Designing an antibody against a YCII-related protein from Ophiocordyceps australis

A proline set within a helix, with an arginine on one side and a leucine on the other, is the most distinctive residue of this largely helical site. The target is a YCII-related domain-containing protein from Ophiocordyceps australis, possibly just one domain of it, and the binder is an antibody Fv. All structures here are predictions, and every change in binding is a model's estimate rather than a measurement.

Target sequence: MASSIAKKYDFIVLVPDKPNAQAKRLQVRPLHMQKLTPKVESGTWKLGGAILNELPKDDNPNGFNFAGSALICVAENKDQVIQQLRDDVYATEGVWDVDNAQIYPFICATR

Starting antibody: VH: QVQLQQPGTDLVKPGASVKLSCKASGYDITSHPTHWVKQRPGQGLEWIGNIFEKFNFLNQNEKFKNKATLTVDKSSSTAYMHLSSLTSEDSAVYYCAISGTSFQYWGQGTTLTVSS VL: DIVMTQSQKFMSTSVGDRVSVTCKASQNVGDNLAWYQQKPGQSPKALIYSASNRYSGVPDRFTGSGSGTDFTLTISDVQSEDLTEYFCEQMMYSPMTFGGGTKLEIK

The predicted pose of the binder on its target:
């Protein structure tokens, strides 16, 4: 069996929402957040957040113009990052456009 | 081990506000969503909402949007639910809960009584 | 809101029997369904997540099945401590919602 000797890297990820995904995103967001728990516990996702198309007008998330998500994912390679995205409820419920995700190796300079 | 501590009872007058607490030990309260659930006698369970402090996300049942405000104090490892403008319909047991990969923990619940 | 229906409020059974508690969702929730046990005066205890997975420490006699809209919690070899109340919960869509409960009673 392979031990933990396989090197893992950070990847910065920008994954857009599919067109007209706003209602579905809002409906499944609580489940998406709940299913993040194992990824946080394992250290697989170090950062997650929403991307907006424009600056918010106030702090009320009901008025946010969501464009997609940004993440820092930990994996051996880009193909594993893609699989992590496809396994997410946002992908399986048609919120994320995984095929157009931008995925780059990332070196974190600050915390 | 993982533990969620809630005060057992609270008695308040109509029109007042109350801040219910849920103190976590044995885990990082910022790394799990904290859920709040209401249970009135003879009426099932109602999900109020959750807060995932690490990502600054709040999800809330629209029914409770103007009733409940959820926060987390990282320094005290305590989740709070503030209930405002209390009426007799707010008399209930209120639970906090979290789940990990293959486990779930509930607080013991706070019985809130709203009475003159 | 997604309505979770447990059509039987009460069910009679005997120790050693096999009993099945049903739960029907008003919309497809995939496998995003949990089962809880609640004894009088206690907080809920989680039994099943993702429709069919037992939480740590839950006895093997508890089995969850189903997906989509129709879900079942089966208790094989019923024990006296199992004669209490069971709730389902869907976690797919906001707000997360619970079934009305099914109380197992001694026959």
């Amino acid at each position: 069996m392979a031990s933990s000797i396989a090197k893992k890297y950070d990847f910065i990820v920008l994954v857009p929402d599919k067109p007209n995904a706003q209602a579905k995103r809002l409906q499944v967001r609580p489940l998406h957040m709940q299913k993040l728990t194992p990824k946080v516990e394992s250290g697989t996702w170090k950062l997650g957040g929403a991307i907006l198309n424009e600056l918010p007008k106030d702090d009320n998330p009901n008025g946010f113009n969501f464009a997609g998500s940004a993440l820092i994912c930990v994996a051996e390679n880009k193909d594993q990052v893609i699989q992590q995205l496809r396994d997410d409820v946002y992908a399986t419920e048609g919120v994320w456009d995984v095929d157009n995700a931008q995925i780059y190796p990332f070196i974190c300079a600050t915390r | 081990q993982v533990q969620l501590q809630q005060p057992g009872t609270d008695l308040v007058k109509p029109g007042a506000s109350v801040k219910l607490s849920c103190k976590a030990s044995g885990y990082d309260i910022t790394s799990h969503p904290t859920h709040w659930v209401k249970q009135r006698p003879g009426q099932g369970l109602e999900w109020i909402g959750n807060i995932f402090e690490k990502f600054n996300f709040l999800n809330q049942n629209e029914k409770f949007k103007n009733k409940a405000t959820l926060t987390v104090d990282k320094s005290s490892s305590t989740a709070y639910m503030h209930l405002s403008s209390l009426t007799s319909e707010d008399s209930a047991v209120y639970y906090c809960a979290i789940s990990g990969t293959s486990f779930q923990y509930w607080g013991q619940g706070t019985t809130l009584t709203v009475s003159s | 809101d997604i309505v979770m229906t447990q059509s039987q409020k009460f069910m009679s059974t005997s120790v050693g029997d096999r009993v099945s508690v049903t739960c029907k969702a008003s919309q497809n929730v995939g496998d995003n369904l949990a089962w809880y046990q609640q004894k009088p005066g206690q907080s809920p205890k989680a039994l099943i997540y993702s429709a069919s997975n037992r939480y740590s420490g839950v006895p093997d006699r508890f089995t969850g099945s189903g997906s989509g809209t129709d879900f079942t919690l089966t208790i094989s070899d019923v024990q006296s401590e199992d004669l209490t109340e069971y709730f389902c919960e869907q976690m797919m869509y906001s707000p997360m919602t619970f079934g009305g409960g099914t109380k197992l009673e001694i026959k």

Numbering is sequential along each chain and follows no antibody scheme. Antibody residues are marked heavy-chain or light-chain, and all others belong to the target. Each candidate is made from the best design so far and compared with it.

What happens when heavy-chain P33F, N59D and G100K are combined with light-chain M96V? Predicted binding is far weaker. In the starting design, heavy-chain P33 rests on target M33, heavy-chain N59 hydrogen-bonds to R29, and heavy-chain G100 grazes T37 and E41. Heavy-chain N59 and light-chain M96 both lie against the target's proline, P30. The candidate cannot be placed reliably on the target, and no single substitution can be blamed.

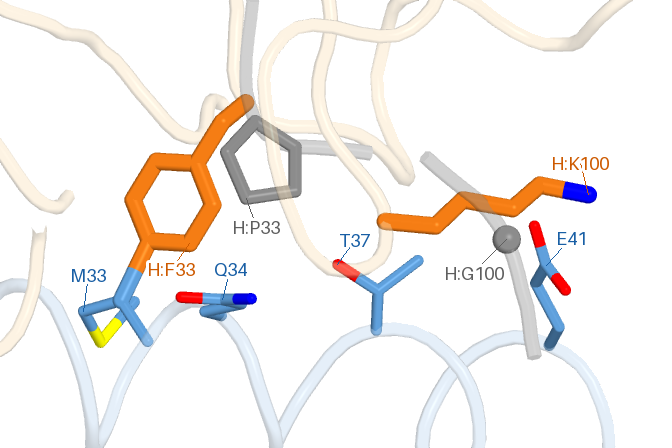
Heavy-chain P33F and G100K near target M33, Q34, T37 and E41, with old side chains in gray, new ones in orange and target residues in blue. Here and below, any dashes link polar atoms that lie close in one sampled model; the text counts only contacts that most of the models share.

How does light-chain S94Q fare? Computed binding goes down sharply. This CDR-L3 serine sits against target P30 and makes a backbone-to-backbone hydrogen bond with Q27. The candidate has no dependable pose, perhaps because glutamine is too long for a spot where the backbones come so close.

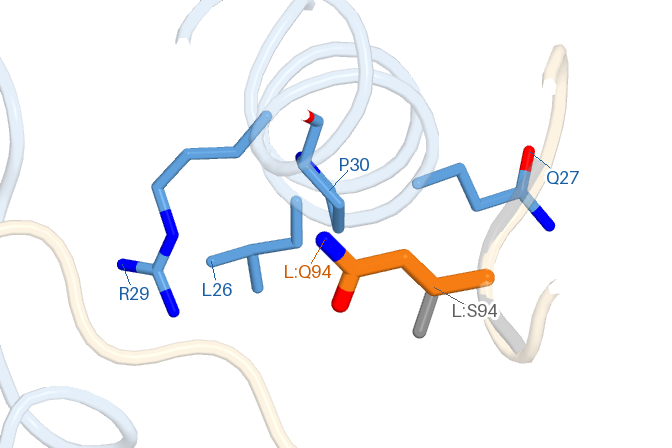
Light-chain S94Q, overlaid on the earlier pose, beside target L26, Q27, R29 and P30.

What does heavy-chain G100L do? Predicted binding is about the same, and the substitution is not kept. The CDR-H3 glycine only brushes target T37 and E41, and leucine finds no lasting contact, so its added hydrophobic surface apparently goes unused.

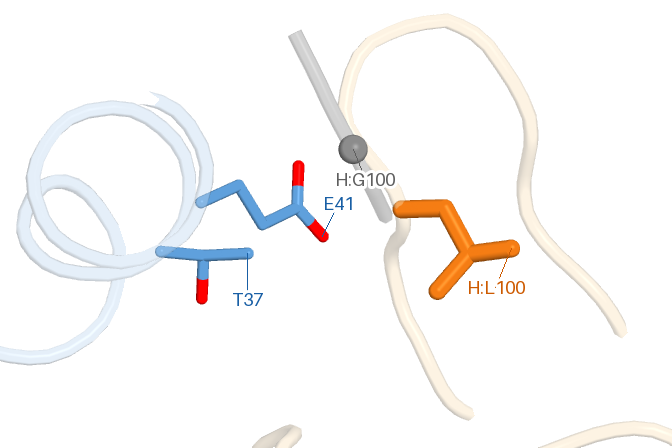
Heavy-chain G100L with target T37 and E41.

What follows from heavy-chain F55D? Predicted affinity falls steeply. The CDR-H2 phenylalanine covers a nonpolar patch formed by target L36, V40, L47 and G48. With aspartate, no reliable complex emerges. A short, charged side chain probably cannot cover that patch, and it is costly to bury away from water.

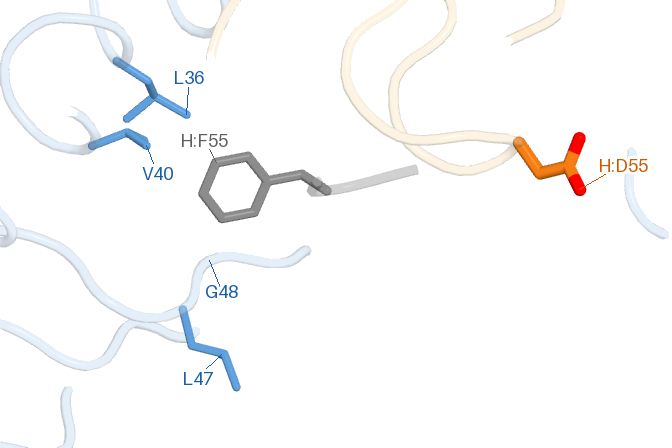
Heavy-chain F55D, overlaid on the earlier pose, with target L36, V40, L47 and G48.

Where does light-chain M92F rank? It ranks far worse. The CDR-L3 methionine leans on target E93, whereas the phenylalanine candidate has no trustworthy placement. A rigid ring may fit poorly where a flexible chain can follow the surface.

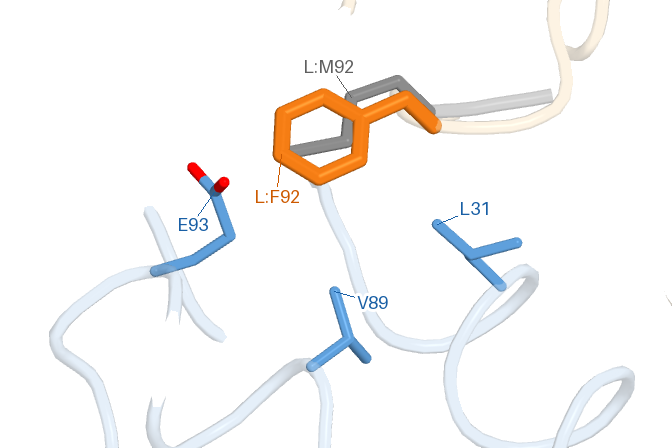
Light-chain M92F, overlaid on the earlier pose, near target L31, V89 and E93.

What comes of heavy-chain F52M and G100N together with light-chain N32D and Y93T? They are predicted to impair binding severely. Beforehand, heavy-chain F52 lies against target M33 and L36, heavy-chain G100 hardly reaches the target, and light-chain N32 meets L31. Light-chain Y93 rests on Q27 and V28 and hydrogen-bonds to target E93. Losing the aromatic rings could matter, but the new pose is uncertain and the effects cannot be separated.

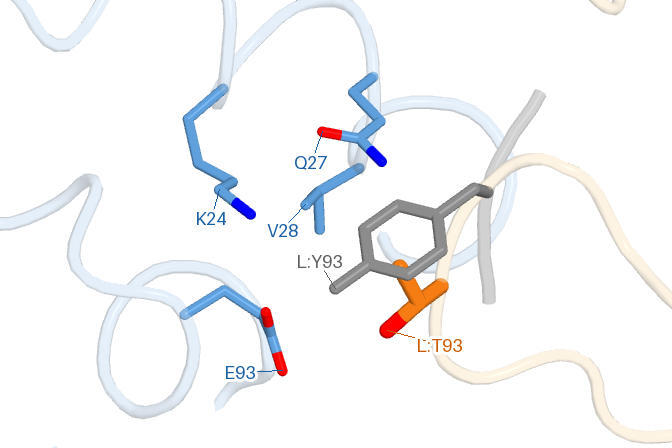
Light-chain Y93T with target K24, Q27, V28 and E93.

How does a candidate with heavy-chain E53P and T101E plus light-chain M91L and S94A compare? Computed binding goes up, and all four substitutions are carried forward. Light-chain A94 keeps the serine's backbone bond to target Q27 and its contact with P30, and now also packs against Q27. Light-chain L91 brushes L31, as the methionine does, and also Q34. Heavy-chain position 53 has no stable target contact with either residue, while heavy-chain position 101 trades a hydrogen bond to E41 for a faint touch on P38.

Elsewhere, heavy-chain H35 loses its hydrogen bond to Q34, and heavy-chain W47 leaves P30. Alanine's fit agrees with the idea that light-chain position 94 needs a small residue, but the gain belongs to the group as a whole.

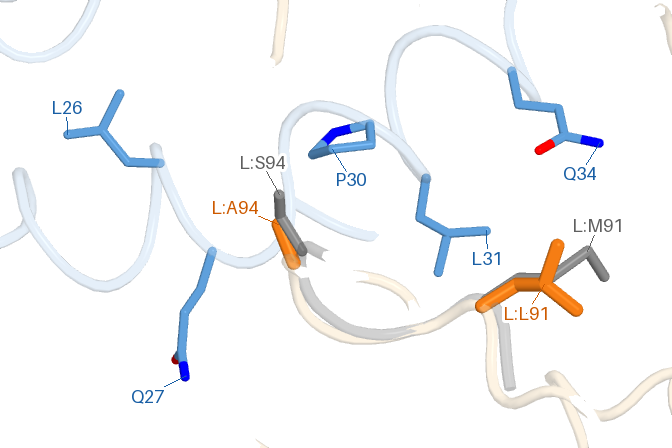
Light-chain S94A and M91L near target L26, Q27, P30, L31 and Q34.

What is the effect of light-chain M92V? Predicted binding is much weaker. In the best design so far, the methionine touches both L31 and E93 of the target, and with valine the model finds no convincing pose. Since phenylalanine also fares badly here, hydrophobicity alone seems insufficient, and methionine's long, unbranched shape may be what counts.

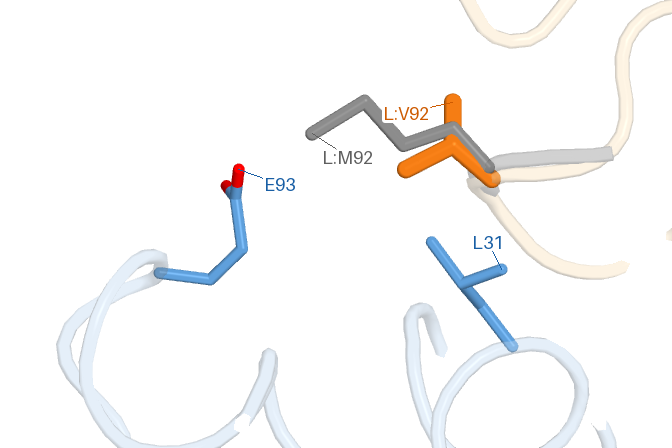
Light-chain M92V with target L31 and E93.

What about heavy-chain N50W, F57I and L58G with light-chain Y93E? This candidate ranks far worse. Before the change, heavy-chain N50 skims target P30, heavy-chain F57 lies on R29 and M33, and the backbone of heavy-chain L58 hydrogen-bonds to R29. Light-chain Y93 contacts Q27, V28 and E93. A glutamate there could repel target E93, and the reshaped CDR-H2 could fit badly, but without a reliable pose neither explanation can be singled out.

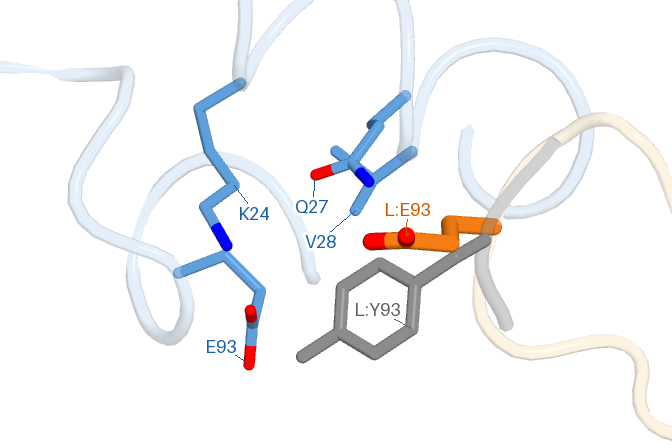
Light-chain Y93E, overlaid on the earlier pose, near target K24, Q27, V28 and E93.

How does the model respond to heavy-chain S31T? Computed binding is essentially unchanged, so serine stays. Either residue at this CDR-H1 position only just reaches target T37, which probably leaves the extra methyl group little to do.

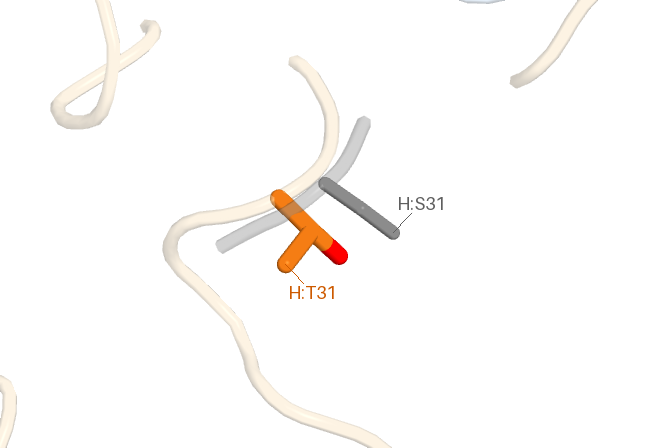
Heavy-chain S31T, with no target residue near enough to be drawn.

What results from heavy-chain S99D and G100L alongside light-chain N32R and Y93E? Predicted affinity falls a long way, and the complex is no longer modelled with confidence. The candidate replaces heavy-chain S99, which hydrogen-bonds to target Q34, and heavy-chain G100, which grazes it. It also puts charges in place of light-chain N32, against L31, and light-chain Y93, against Q27, V28 and E93. Those charges may suit their neighbours poorly, though none is tested alone.

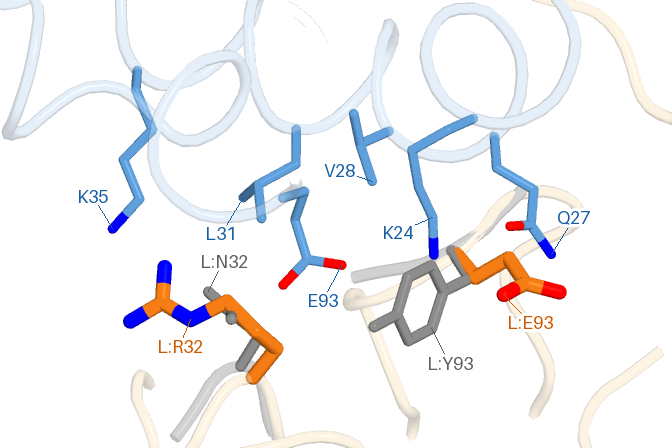
Light-chain Y93E and N32R, overlaid on the earlier pose, with target K24, Q27, V28, L31, K35 and E93.

What does heavy-chain N59S bring? It ranks better and becomes the best design so far. The CDR-H2 asparagine hydrogen-bonds to target R29 and presses on P30, while serine makes only glancing contact with either. Heavy-chain F55 gains a contact with T37, but heavy-chain H32 loses T37 and its hydrogen bond to E41, and heavy-chain F52 comes off M33. The smaller residue may let the loop settle differently, but the contacts do not explain the gain.

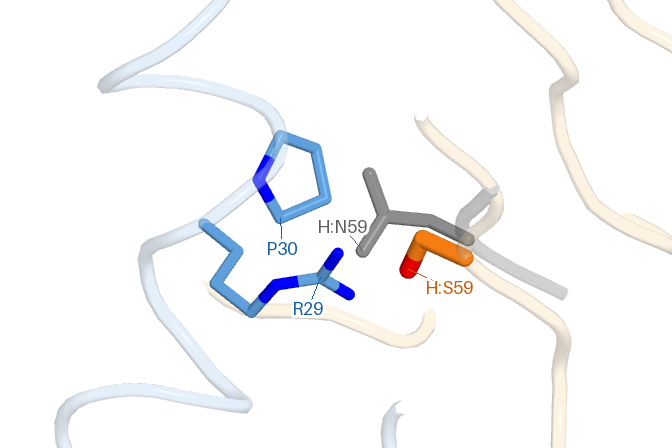
Heavy-chain N59S beside target R29 and P30.

How does heavy-chain E101L turn out? Computed binding goes down greatly, leaving no dependable pose. This CDR-H3 glutamate merely brushes target P38, so direct contacts do not account for the loss. Both threonine and glutamate support a modelled complex, which suggests that the position prefers a polar residue.

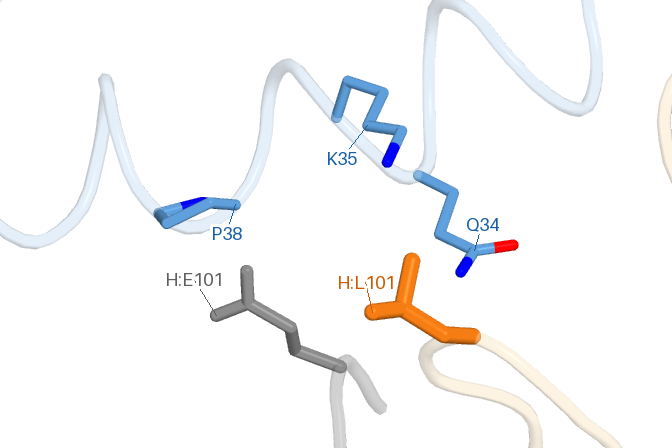
Heavy-chain E101L, overlaid on the earlier pose, near target Q34, K35 and P38.

What happens with heavy-chain F57E? Predicted affinity rises, and the substitution is kept. The CDR-H2 phenylalanine lies across target R29, P30 and M33. Glutamate gives up P30 but still rests against R29 and M33, and its carboxylate forms a salt bridge with the arginine, a likely source of the gain.

The surroundings shift too. Heavy-chain F52 regains M33, the backbone hydrogen bond to R29 passes from heavy-chain L58 to heavy-chain N56, and the backbone of heavy-chain G100 bonds to Q34. Heavy-chain E62 loses a hydrogen bond to target N62.

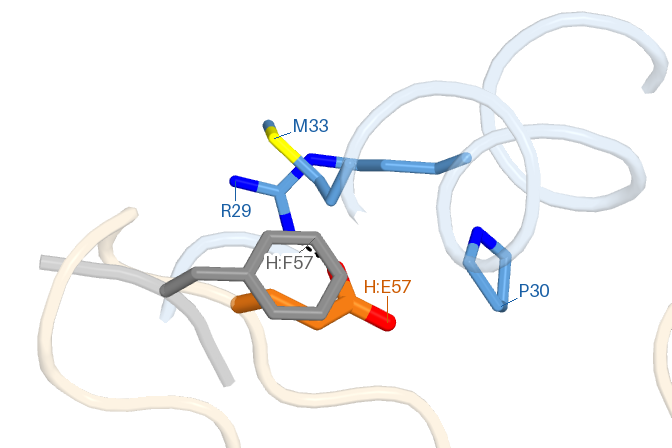
Heavy-chain F57E with target R29, P30 and M33.

How does light-chain Y93T fare on its own? It is predicted to impair binding, so tyrosine stays. Tyrosine spans target Q27, V28 and E93 and hydrogen-bonds to that glutamate, whereas threonine keeps only the Q27 contact. Both carry a hydroxyl, so the difference probably lies in the ring's reach and surface. This loss may also contribute to the poor ranking of the earlier combinations that replace the tyrosine.

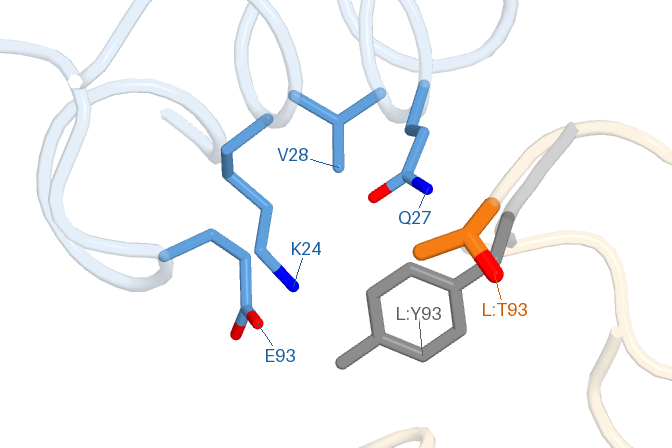
Light-chain Y93T beside target K24, Q27, V28 and E93.

The best design overall carries heavy-chain E53P, F57E, N59S and T101E with light-chain M91L and S94A. It ranks far better than the starting antibody, and its interface is predicted with confidence.

Final antibody: VH: QVQLQQPGTDLVKPGASVKLSCKASGYDITSHPTHWVKQRPGQGLEWIGNIFPKFNELSQNEKFKNKATLTVDKSSSTAYMHLSSLTSEDSAVYYCAISGESFQYWGQGTTLTVSS VL: DIVMTQSQKFMSTSVGDRVSVTCKASQNVGDNLAWYQQKPGQSPKALIYSASNRYSGVPDRFTGSGSGTDFTLTISDVQSEDLTEYFCEQLMYAPMTFGGGTKLEIK

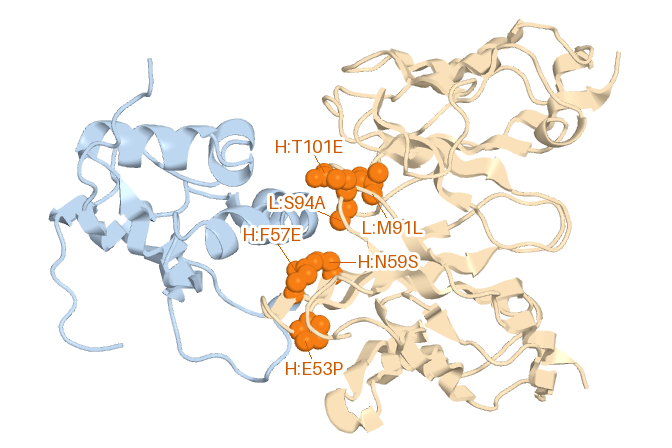
The whole final complex, with the target in pale blue, the antibody in pale orange and the side chains that differ from the start as orange spheres.

The predictions favor a binder that holds this site mainly through CDR-H2 and CDR-L3. Heavy-chain F55 supplies a hydrophobic ring for target M33, L36, T37 and V40, with heavy-chain F52 also on M33. They favor an acidic residue at heavy-chain position 57 to pair with R29, and serine over asparagine at heavy-chain position 59. In CDR-L3, they favor flexible light-chain M92 against L31 and E93, aromatic light-chain Y93 across Q27, V28 and E93, and a small residue at light-chain position 94, where the backbone meets Q27 beside P30.

The changes to avoid, by the same predictions, are aspartate on the nonpolar patch at heavy-chain position 55, leucine in place of a polar residue at heavy-chain position 101, a ring or short branched side chain at light-chain position 92, a shortened light-chain residue 93 and a long light-chain residue 94. Modest hydrophobic additions at the fringe, as in heavy-chain S31T and G100L, bring no predicted benefit.